# Side-chain requirements of a nanobody against a ribonuclease P protein

The target was the protein component of *Caldimicrobium* sp. ribonuclease P, the enzyme that matures the 5′ ends of transfer RNAs. The site spanned several strands bearing hydrophobic side chains, together with adjoining loops and helices rich in lysine and arginine.

Target sequence: MASNNRLKLKRKEIERLFKEGKKIWLEDILLIIFLPNSLGIRRFAVVASRKVGKALKRNRAKRLLREFFRRNENIFPASADFILVASPKILSFKYSELEEKLKPKLSEEFSNAVP

Starting nanobody: QVQLQESGGGLVQAGGSLRLSCAASGNTDLILDMGWYRQAPGKERELVASILMGRSTIYADSVKGRFTISRDNAKNTVYLQMNSLKPEDTAVYYCAAILLPGYDLDYYDPDQIEYWGQGTQVTVSS

Predicted complex (target, then binder):
């Protein structure tokens, strides 16, 4: 339990990310906010506004964000903290549609392999 | 801990325009969403337009193409430009802000906090 607390972003860390983090929009669907850390790991939190809907819809939005992060984790910068914020538009997608639309944009933002 | 001050409402002829403003003050660093809702007599309050993190917008179908929401991040102010107004747009318009201190996060799921303005009347005469 205590060791798992390093995997969890605390309130002050989330507040710092919101204030100081680099912000990258993937279309108007998903916002990534991030800062480097010194932990050698990726930590992330997911956020869905009440405007996404009631608890069921918010939970679905959060599941889509978690799946997107986990399936594409190697594209995200190593040793960094992330907040993924869902817009209400995310609910228009099945996961496969979401990935097809957003993965190319994610790769463009974080790729080192641009000629 | 956030105060919302609305302005710009009033009486206008059908086809006219109004611009609503909502200035946020206080502990504004954690505002996730700002937007406009309206309530006509005898109806439930409905979303008109909102803007997530200053960028991602949504609109009610009844106002698309006529209303534009925008945000001035430096002033923590959101605007609603209302064009081609119709009598059915008559309502009290409320500014709302949703803050992140109630987390909807993997490790916590506290309620998000909503703040509301007092409302401003918009009346569109035919």
């Amino acid at each position: 339990m205590a060791s798992n607390n390093r995997l969890k972003l605390k309130r002050k860390e989330i507040e710092r990310l919101f204030k100081e983090g680099k912000k990258i929009w993937l279309e108007d669907i998903l916002l990534i906010i991030f800062l480097p850390n010194s932990l050698g790991i990726r930590r992330f939190a997911v956020v869905a506004s009440r405007k996404v809907g009631k608890a069921l819809k918010r939970n679905r939005a959060k599941r889509l964000l978690r799946e997107f992060f986990r399936r594409n984790e190697n594209i995200f910068p190593a040793s960094a903290d992330f907040i993924l914020v869902a817009s209400p538009k995310i609910l228009s997608f099945k996961y496969s549609e979401l990935e097809e639309k957003l993965k190319p944009k994610l790769s463009e933002e974080f790729s080192n392999a641009v000629p | 801990q956030v105060q919302l001050q609305e302005s710009g409402g009033g009486l206008v002829q059908a086809g006219g325009s109004l611009r609503l403003s909502c200035a946020a003050s206080g502990n504004t660093d954690l505002i996730l969403d700002m937007g406009w809702y309206r309530q006509a007599p005898g109806k439930e309050r409905e979303l008109v337009a909102s803007i997530l993190m200053g960028r991602s917008t949504i609109y009610a179908d009844s106002v698309k193409g006529r209303f534009t929401i925008s945000r001035d991040n430096a002033k923590n102010t959101v605007y609603l430009q209302m064009n081609s107004l119709k009598p059915e747009d008559t309502a009290v318009y409320y500014c709302a802000a949703i803050l992140l201190p109630g987390y909807d996060l993997d490790y916590y799921d506290p309620d998000q906090i909503e703040y509301w303005g007092q409302g401003t009347q918009v009346t569109v005469s035919s």

Residues are numbered sequentially along each chain, not by an antibody scheme. All structures and binding changes were computed, and none was checked experimentally. Each trial mutated the best design so far, called the reference.

## L52F/Y108A

With L52F/Y108A included, the binder was predicted to fall far below the starting reference. In CDR2, Leu52 had rested against target Trp25, Val85 and Ser87, whereas Tyr108 in CDR3 had no stable partner. The variant could not be placed reliably, and neither mutation could be singled out.

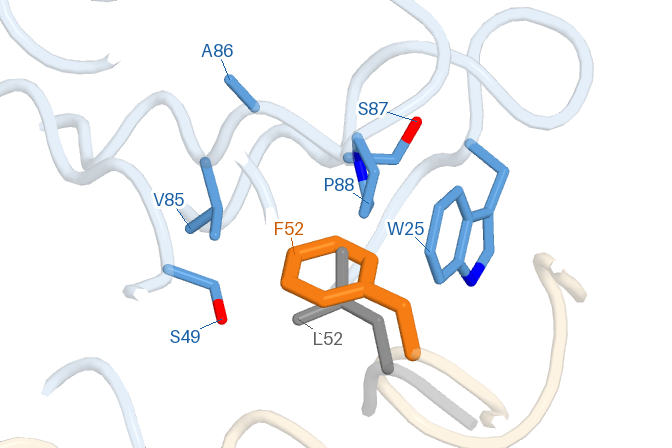
L52F beside target Trp25, Val85 and Ser87, with the old side chain gray, the new one orange and target residues blue. These views use one predicted model apiece and draw its polar contacts as dashes; a bond that most other predictions lack is treated as absent in the text.

## L52S/D104F

The binder was modified through L52S/D104F, and its predicted affinity dropped sharply. No dependable pose emerged. Serine would offer little of the nonpolar surface that Leu52 presented to target Trp25 and Val85, although replacing Asp104, a CDR3 residue without lasting contacts, may also have mattered.

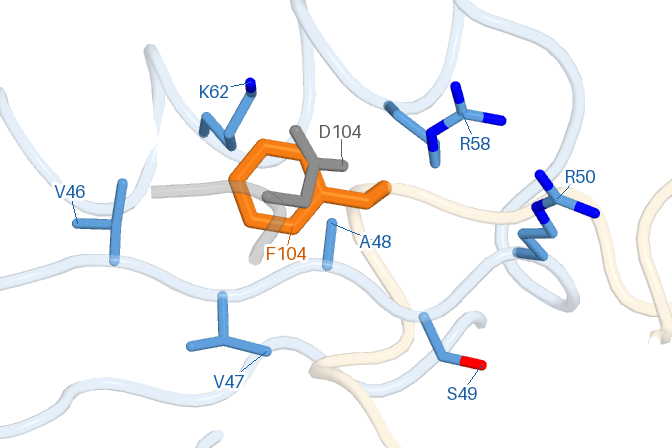
D104F, overlaid on the reference pose, near target Arg50, Arg58 and Lys62.

## D106M

D106M, when placed in the reference, shifted predicted binding unfavorably. The pose became uncertain even though Asp106 in CDR3 had made no consistent target contact, so the contacts left this loss unexplained.

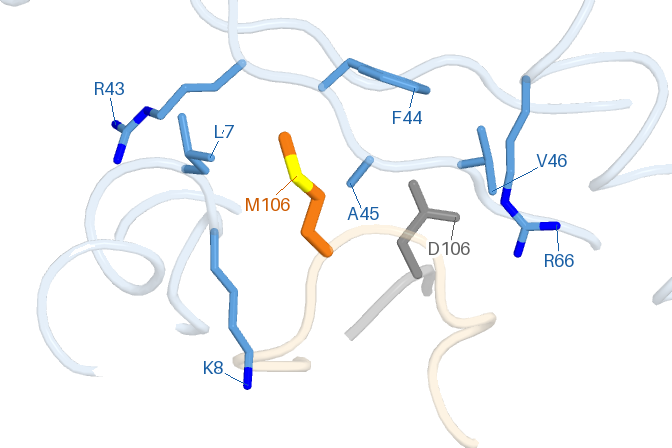
D106M, superimposed on the reference pose, near target Lys8, Phe44 and Arg66.

## L100M/D104L

Carrying L100M/D104L, the binder was expected to underperform the reference by a wide margin. Leu100 in CDR3 had lain against target Phe18 and Val47, and the variant had no well-defined placement. Flexible methionine may have fitted poorly, or binder Asp104 may have supported the loop.

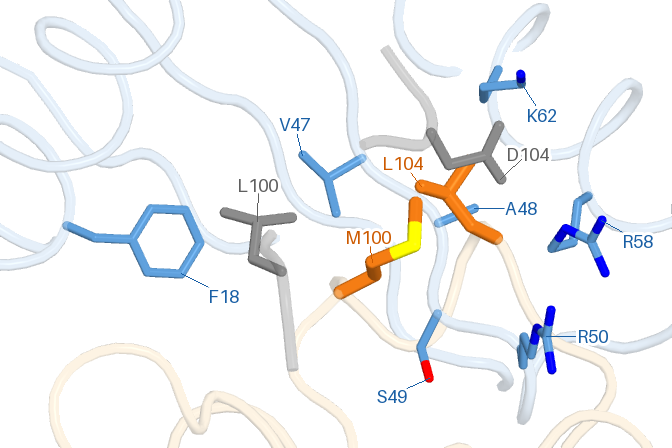
L100M/D104L, laid onto the reference pose, with target Phe18, Val47 and Arg50.

## L30A/D109N

Modification through L30A/D109N greatly lowered computed affinity. Leu30 in CDR1 had contacted target Glu15, and Asp109 in CDR3 had formed a salt bridge with target Lys62. Shortening one and neutralizing the other could each have been costly, but no trustworthy pose was available.

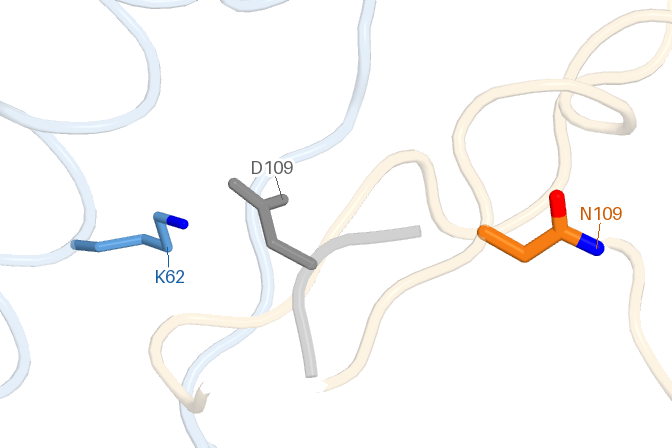
D109N, overlaid on the reference pose, beside target Lys62.

## D29L/L105G

Introducing D29L/L105G left predicted binding about where it was. Binder Leu29 met target Lys19 as aspartate had. Gly105 gave up leucine's contact with target Ile14 and only grazed Ala45, while binder Pro101 gained a backbone hydrogen bond to target Arg11. These changes may have offset one another, and the reference was retained.

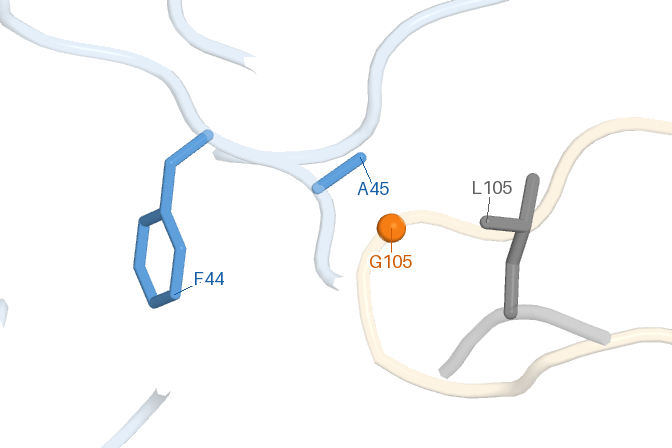
L105G near target Phe44 and Ala45, with the old binder laid onto the new pose.

## D33W

With D33W present, the binder was predicted to trail far behind the reference. Asp33 in CDR1 had hydrogen-bonded to target Ser49. The variant found no convincing pose, plausibly because the indole was too large for this polar position.

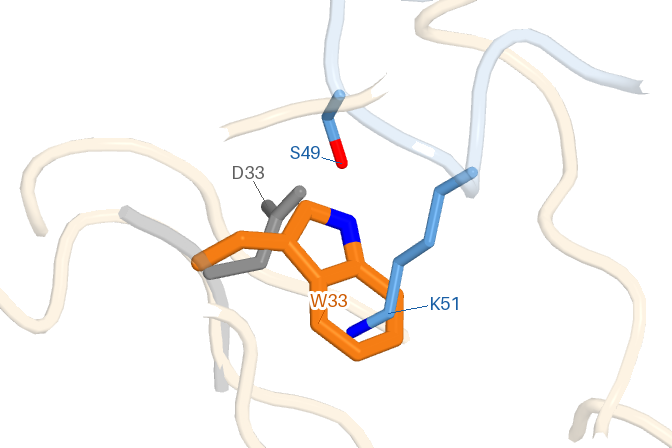
D33W, superimposed on the reference pose, beside target Ser49 and Lys51.

## S56V/P101R

The binder was altered through S56V/P101R, and its predicted affinity rose greatly. In CDR2, Ser56 had touched target Trp25 and hydrogen-bonded to the Asp28 backbone; Val56 instead packed against Trp25, Asp28 and Ser87. In CDR3, Arg101 brought a like charge near target Arg11, which proline had only brushed, and Pro110 replaced Leu105 against target Ile14. Better nonpolar packing was a plausible cause, although neither mutation was tested alone. This variant became the reference.

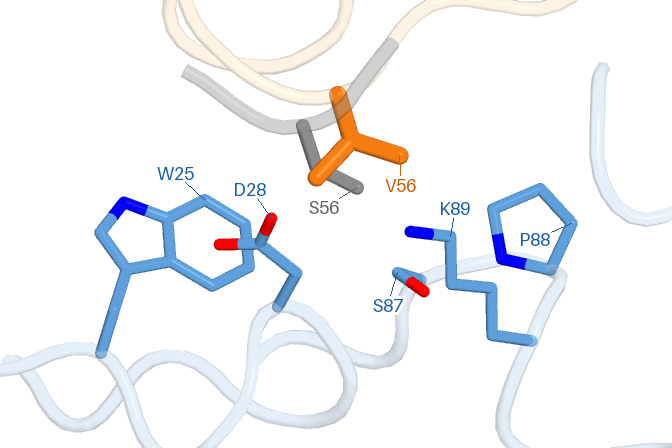
S56V among target Trp25, Asp28 and Ser87.

## I31T

Placed in the new reference, I31T made modelled binding much worse. Ile31 in CDR1 had only skimmed target Phe18, and threonine made no persistent contact. Among other shifts, binder Leu52 lost target Val85 and binder Pro110 lost target Ile14, suggesting that isoleucine helped position the binding loops.

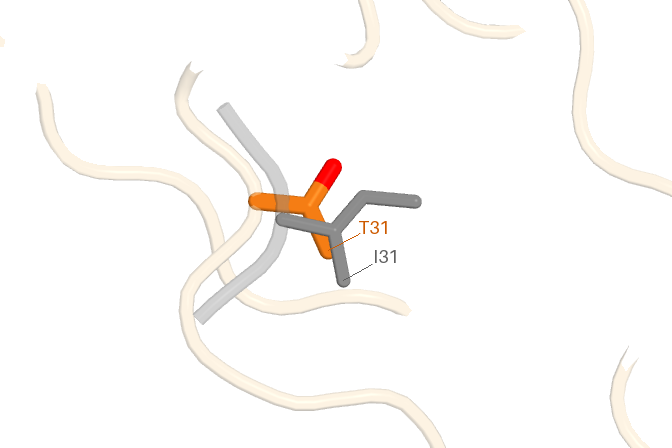
I31T, with no target residue near enough to be drawn.

## D33Y/Y103W

A binder containing D33Y/Y103W was expected to bind far less well than the reference. There, Asp33 hydrogen-bonded to target Ser49 and formed a salt bridge with Lys51, while binder Tyr103 scarcely reached target Arg11. As with D33W, the pose was unresolved, consistent with poor tolerance of rings at position 33, although Y103W may have contributed.

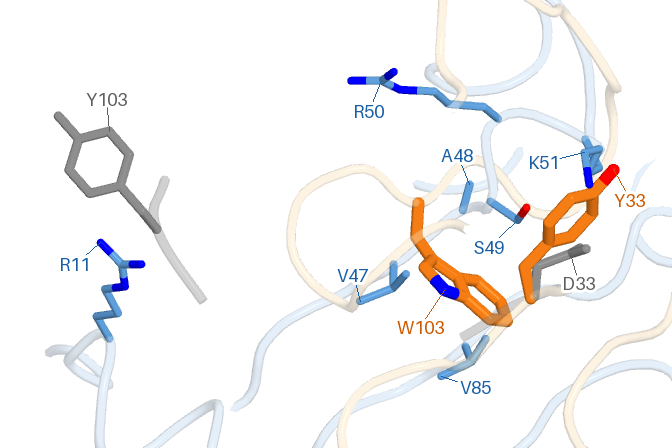
D33Y/Y103W, laid onto the reference pose, with target Arg11, Ser49 and Lys51.

## I31W/L32I

After modification through I31W/L32I, computed affinity fell. Binder Trp31 found no regular partner. Leu32 had spanned target Phe18, Val47 and Ser49, but isoleucine reached only Phe18, and binder Pro110 lost target Ala45. Either the altered branching or the loss of Ile31 could have been responsible.

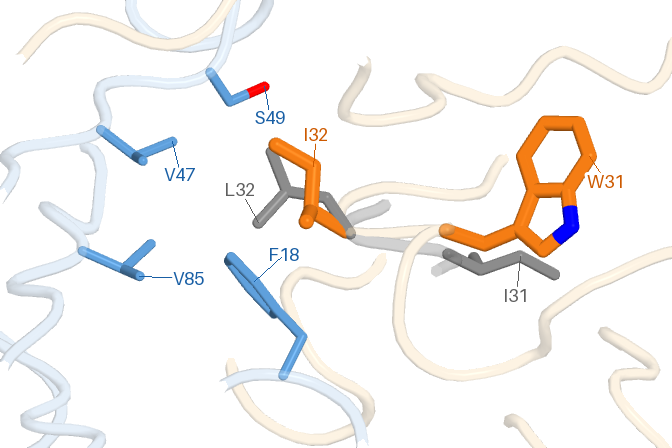
I31W/L32I near target Phe18, Val47 and Ser49.

## Q112W

Q112W, once introduced, severely weakened predicted binding. Gln112 in CDR3 had hydrogen-bonded to the backbone of target Ala48 and Arg50. Tryptophan probably could not reproduce the amide's bonding geometry, and no reliable complex was obtained.

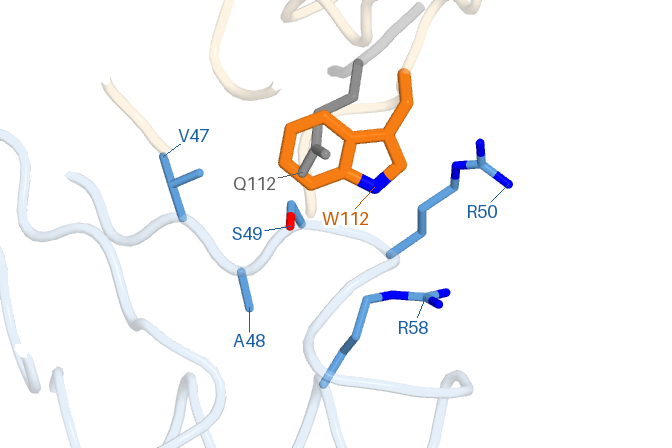
Q112W beside target Ala48, Ser49 and Arg50.

## L52T/G102N

With L52T/G102N included, the binder was predicted to fall well short of the reference. Its placement was again uncertain. Threonine may have covered target Trp25 and Val85 less effectively than leucine, while asparagine may have crowded the target helix around Arg11 and Ile14, which binder Gly102 had lightly touched.

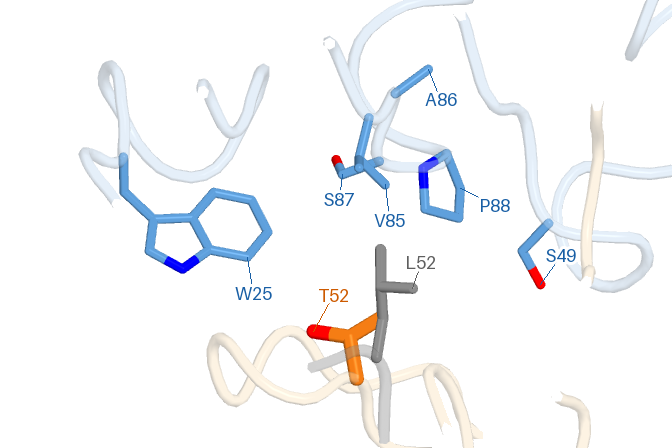
L52T, overlaid on the reference pose, near target Trp25, Val85 and Ser87.

## L30F

The binder was changed through L30F, and its modelled affinity declined. The ring kept leucine's contact with target Glu15 but exchanged Lys19 for Phe18. Reaching an aromatic partner apparently did not compensate for losing leucine's fit along this helix.

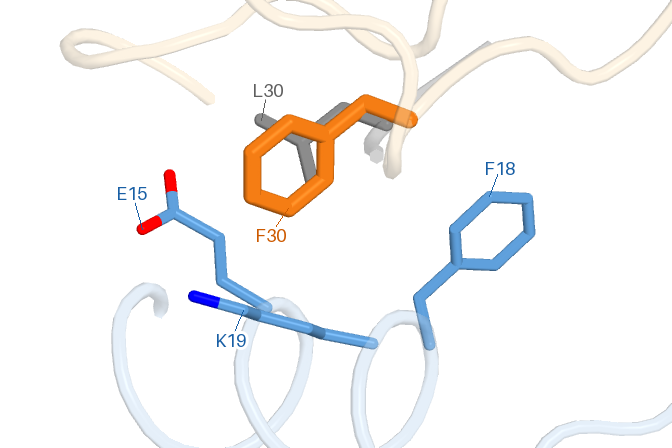
L30F against target Glu15, Phe18 and Lys19.

## P110I

P110I, when placed in the reference, shifted predicted binding favorably. Isoleucine in CDR3 retained proline's contacts with target Ile14, Ala45 and Val47, added Ile83, and formed a main-chain hydrogen bond with Val46. Unlike proline, it has a backbone NH available for pairing with a strand. These gains probably outweighed binder Leu100's separation from target Val47, and the mutation was carried forward.

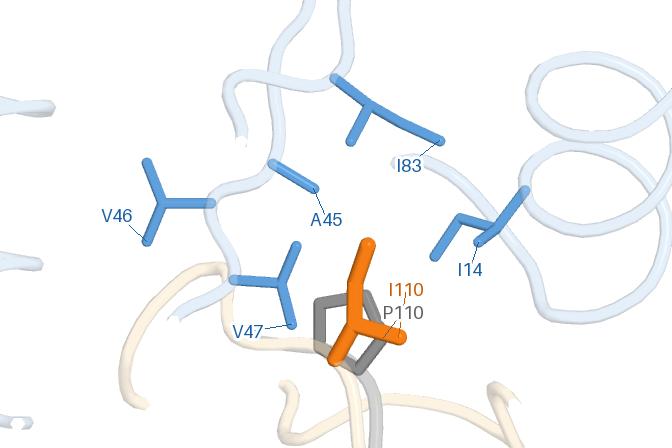
P110I among target Ile14, Ala45, Val46, Val47 and Ile83.

## L52W

Bearing L52W, the binder was expected to fare far worse than the reference. Tryptophan kept leucine's contacts with target Val85 and Ser87 and added Ser49 and Pro88. However, binder Leu32 and Asp33 both lost target Ser49, and binder Met53 lost target Phe18. Despite some gains elsewhere, the larger ring appeared to displace its neighbors.

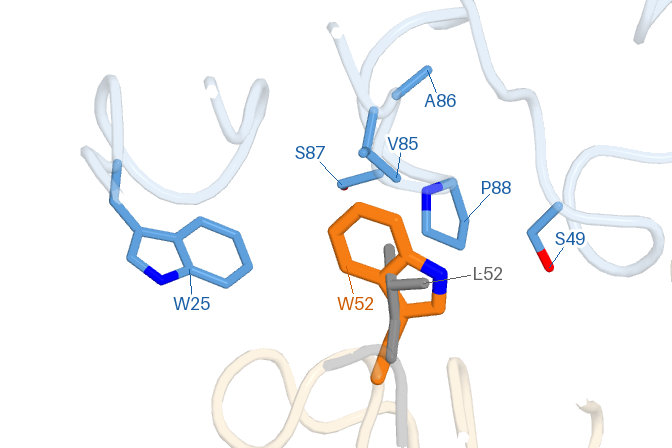
L52W near target Ser49, Val85, Ser87 and Pro88.

## D33E/L100I

The binder was modified through D33E/L100I, and its predicted affinity rose. Glu33 preserved the hydrogen bond to target Ser49 and the packing against Lys51, though not the salt bridge. Ile100 kept target Phe18 and added Glu15. Elsewhere, binder Tyr37 gained a hydrogen bond to target Lys51, binder Asp109 a salt bridge with target Arg66, and binder Ile110 packing against target Val46. The benefit may therefore have been indirect, and could not be assigned to either mutation. Both were kept.

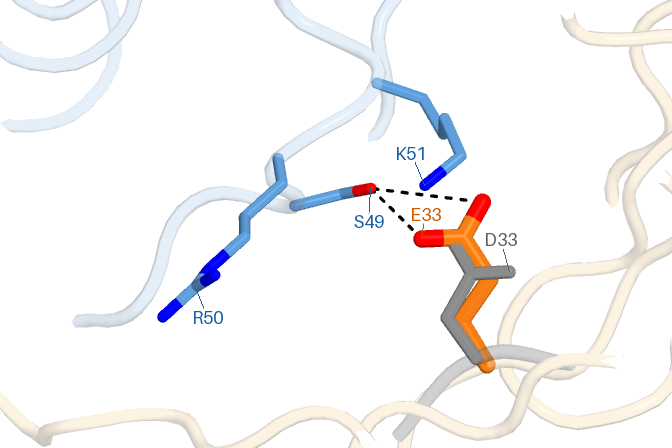
D33E beside target Ser49, Arg50 and Lys51.

## The resulting design and the target's preferences

The best design carried D33E/S56V/L100I/P101R/P110I. It had a confidently modelled interface and was predicted to bind far better than the starting nanobody.

Final sequence: QVQLQESGGGLVQAGGSLRLSCAASGNTDLILEMGWYRQAPGKERELVASILMGRVTIYADSVKGRFTISRDNAKNTVYLQMNSLKPEDTAVYYCAAILIRGYDLDYYDIDQIEYWGQGTQVTVSS

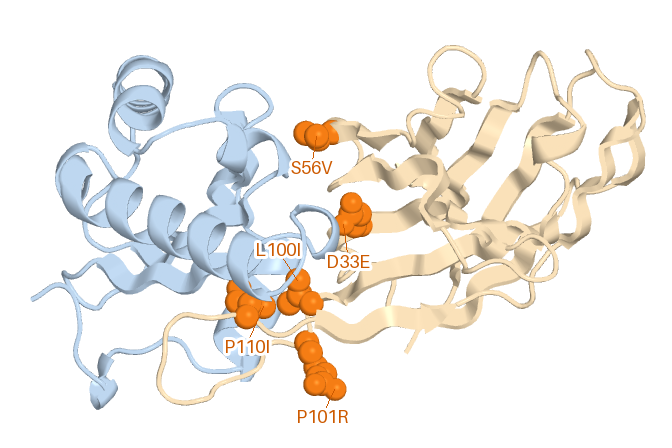
The final complex, with the target pale blue, the binder pale orange and side chains differing from the start as orange spheres.

The predictions favored medium-sized aliphatic side chains against the target's hydrophobic surface. The clearest case was binder Ile110, which combined packing near target Ile14 and Ile83 with backbone pairing to Val46. Binder Leu52 and Val56 covered the region around target Trp25, while binder Leu30, Leu32 and Ile100 surrounded target Phe18, although Val56 and Ile100 were tested only in double mutants.

At the polar, basic margins, the predictions favored an acid at binder position 33 facing target Ser49 and Lys51, and glutamine at 112 bonding to the target backbone. The best design also retained Asp109 opposite target Lys62 and Arg66, and Glu114 opposite target Arg50. The predictions disfavored aromatic replacements at binder positions 30, 33, 52 and 112 and, less certainly, small polar residues at 52. They also argued for preserving binder Ile31 and Asp106, despite their having little direct contact with the target.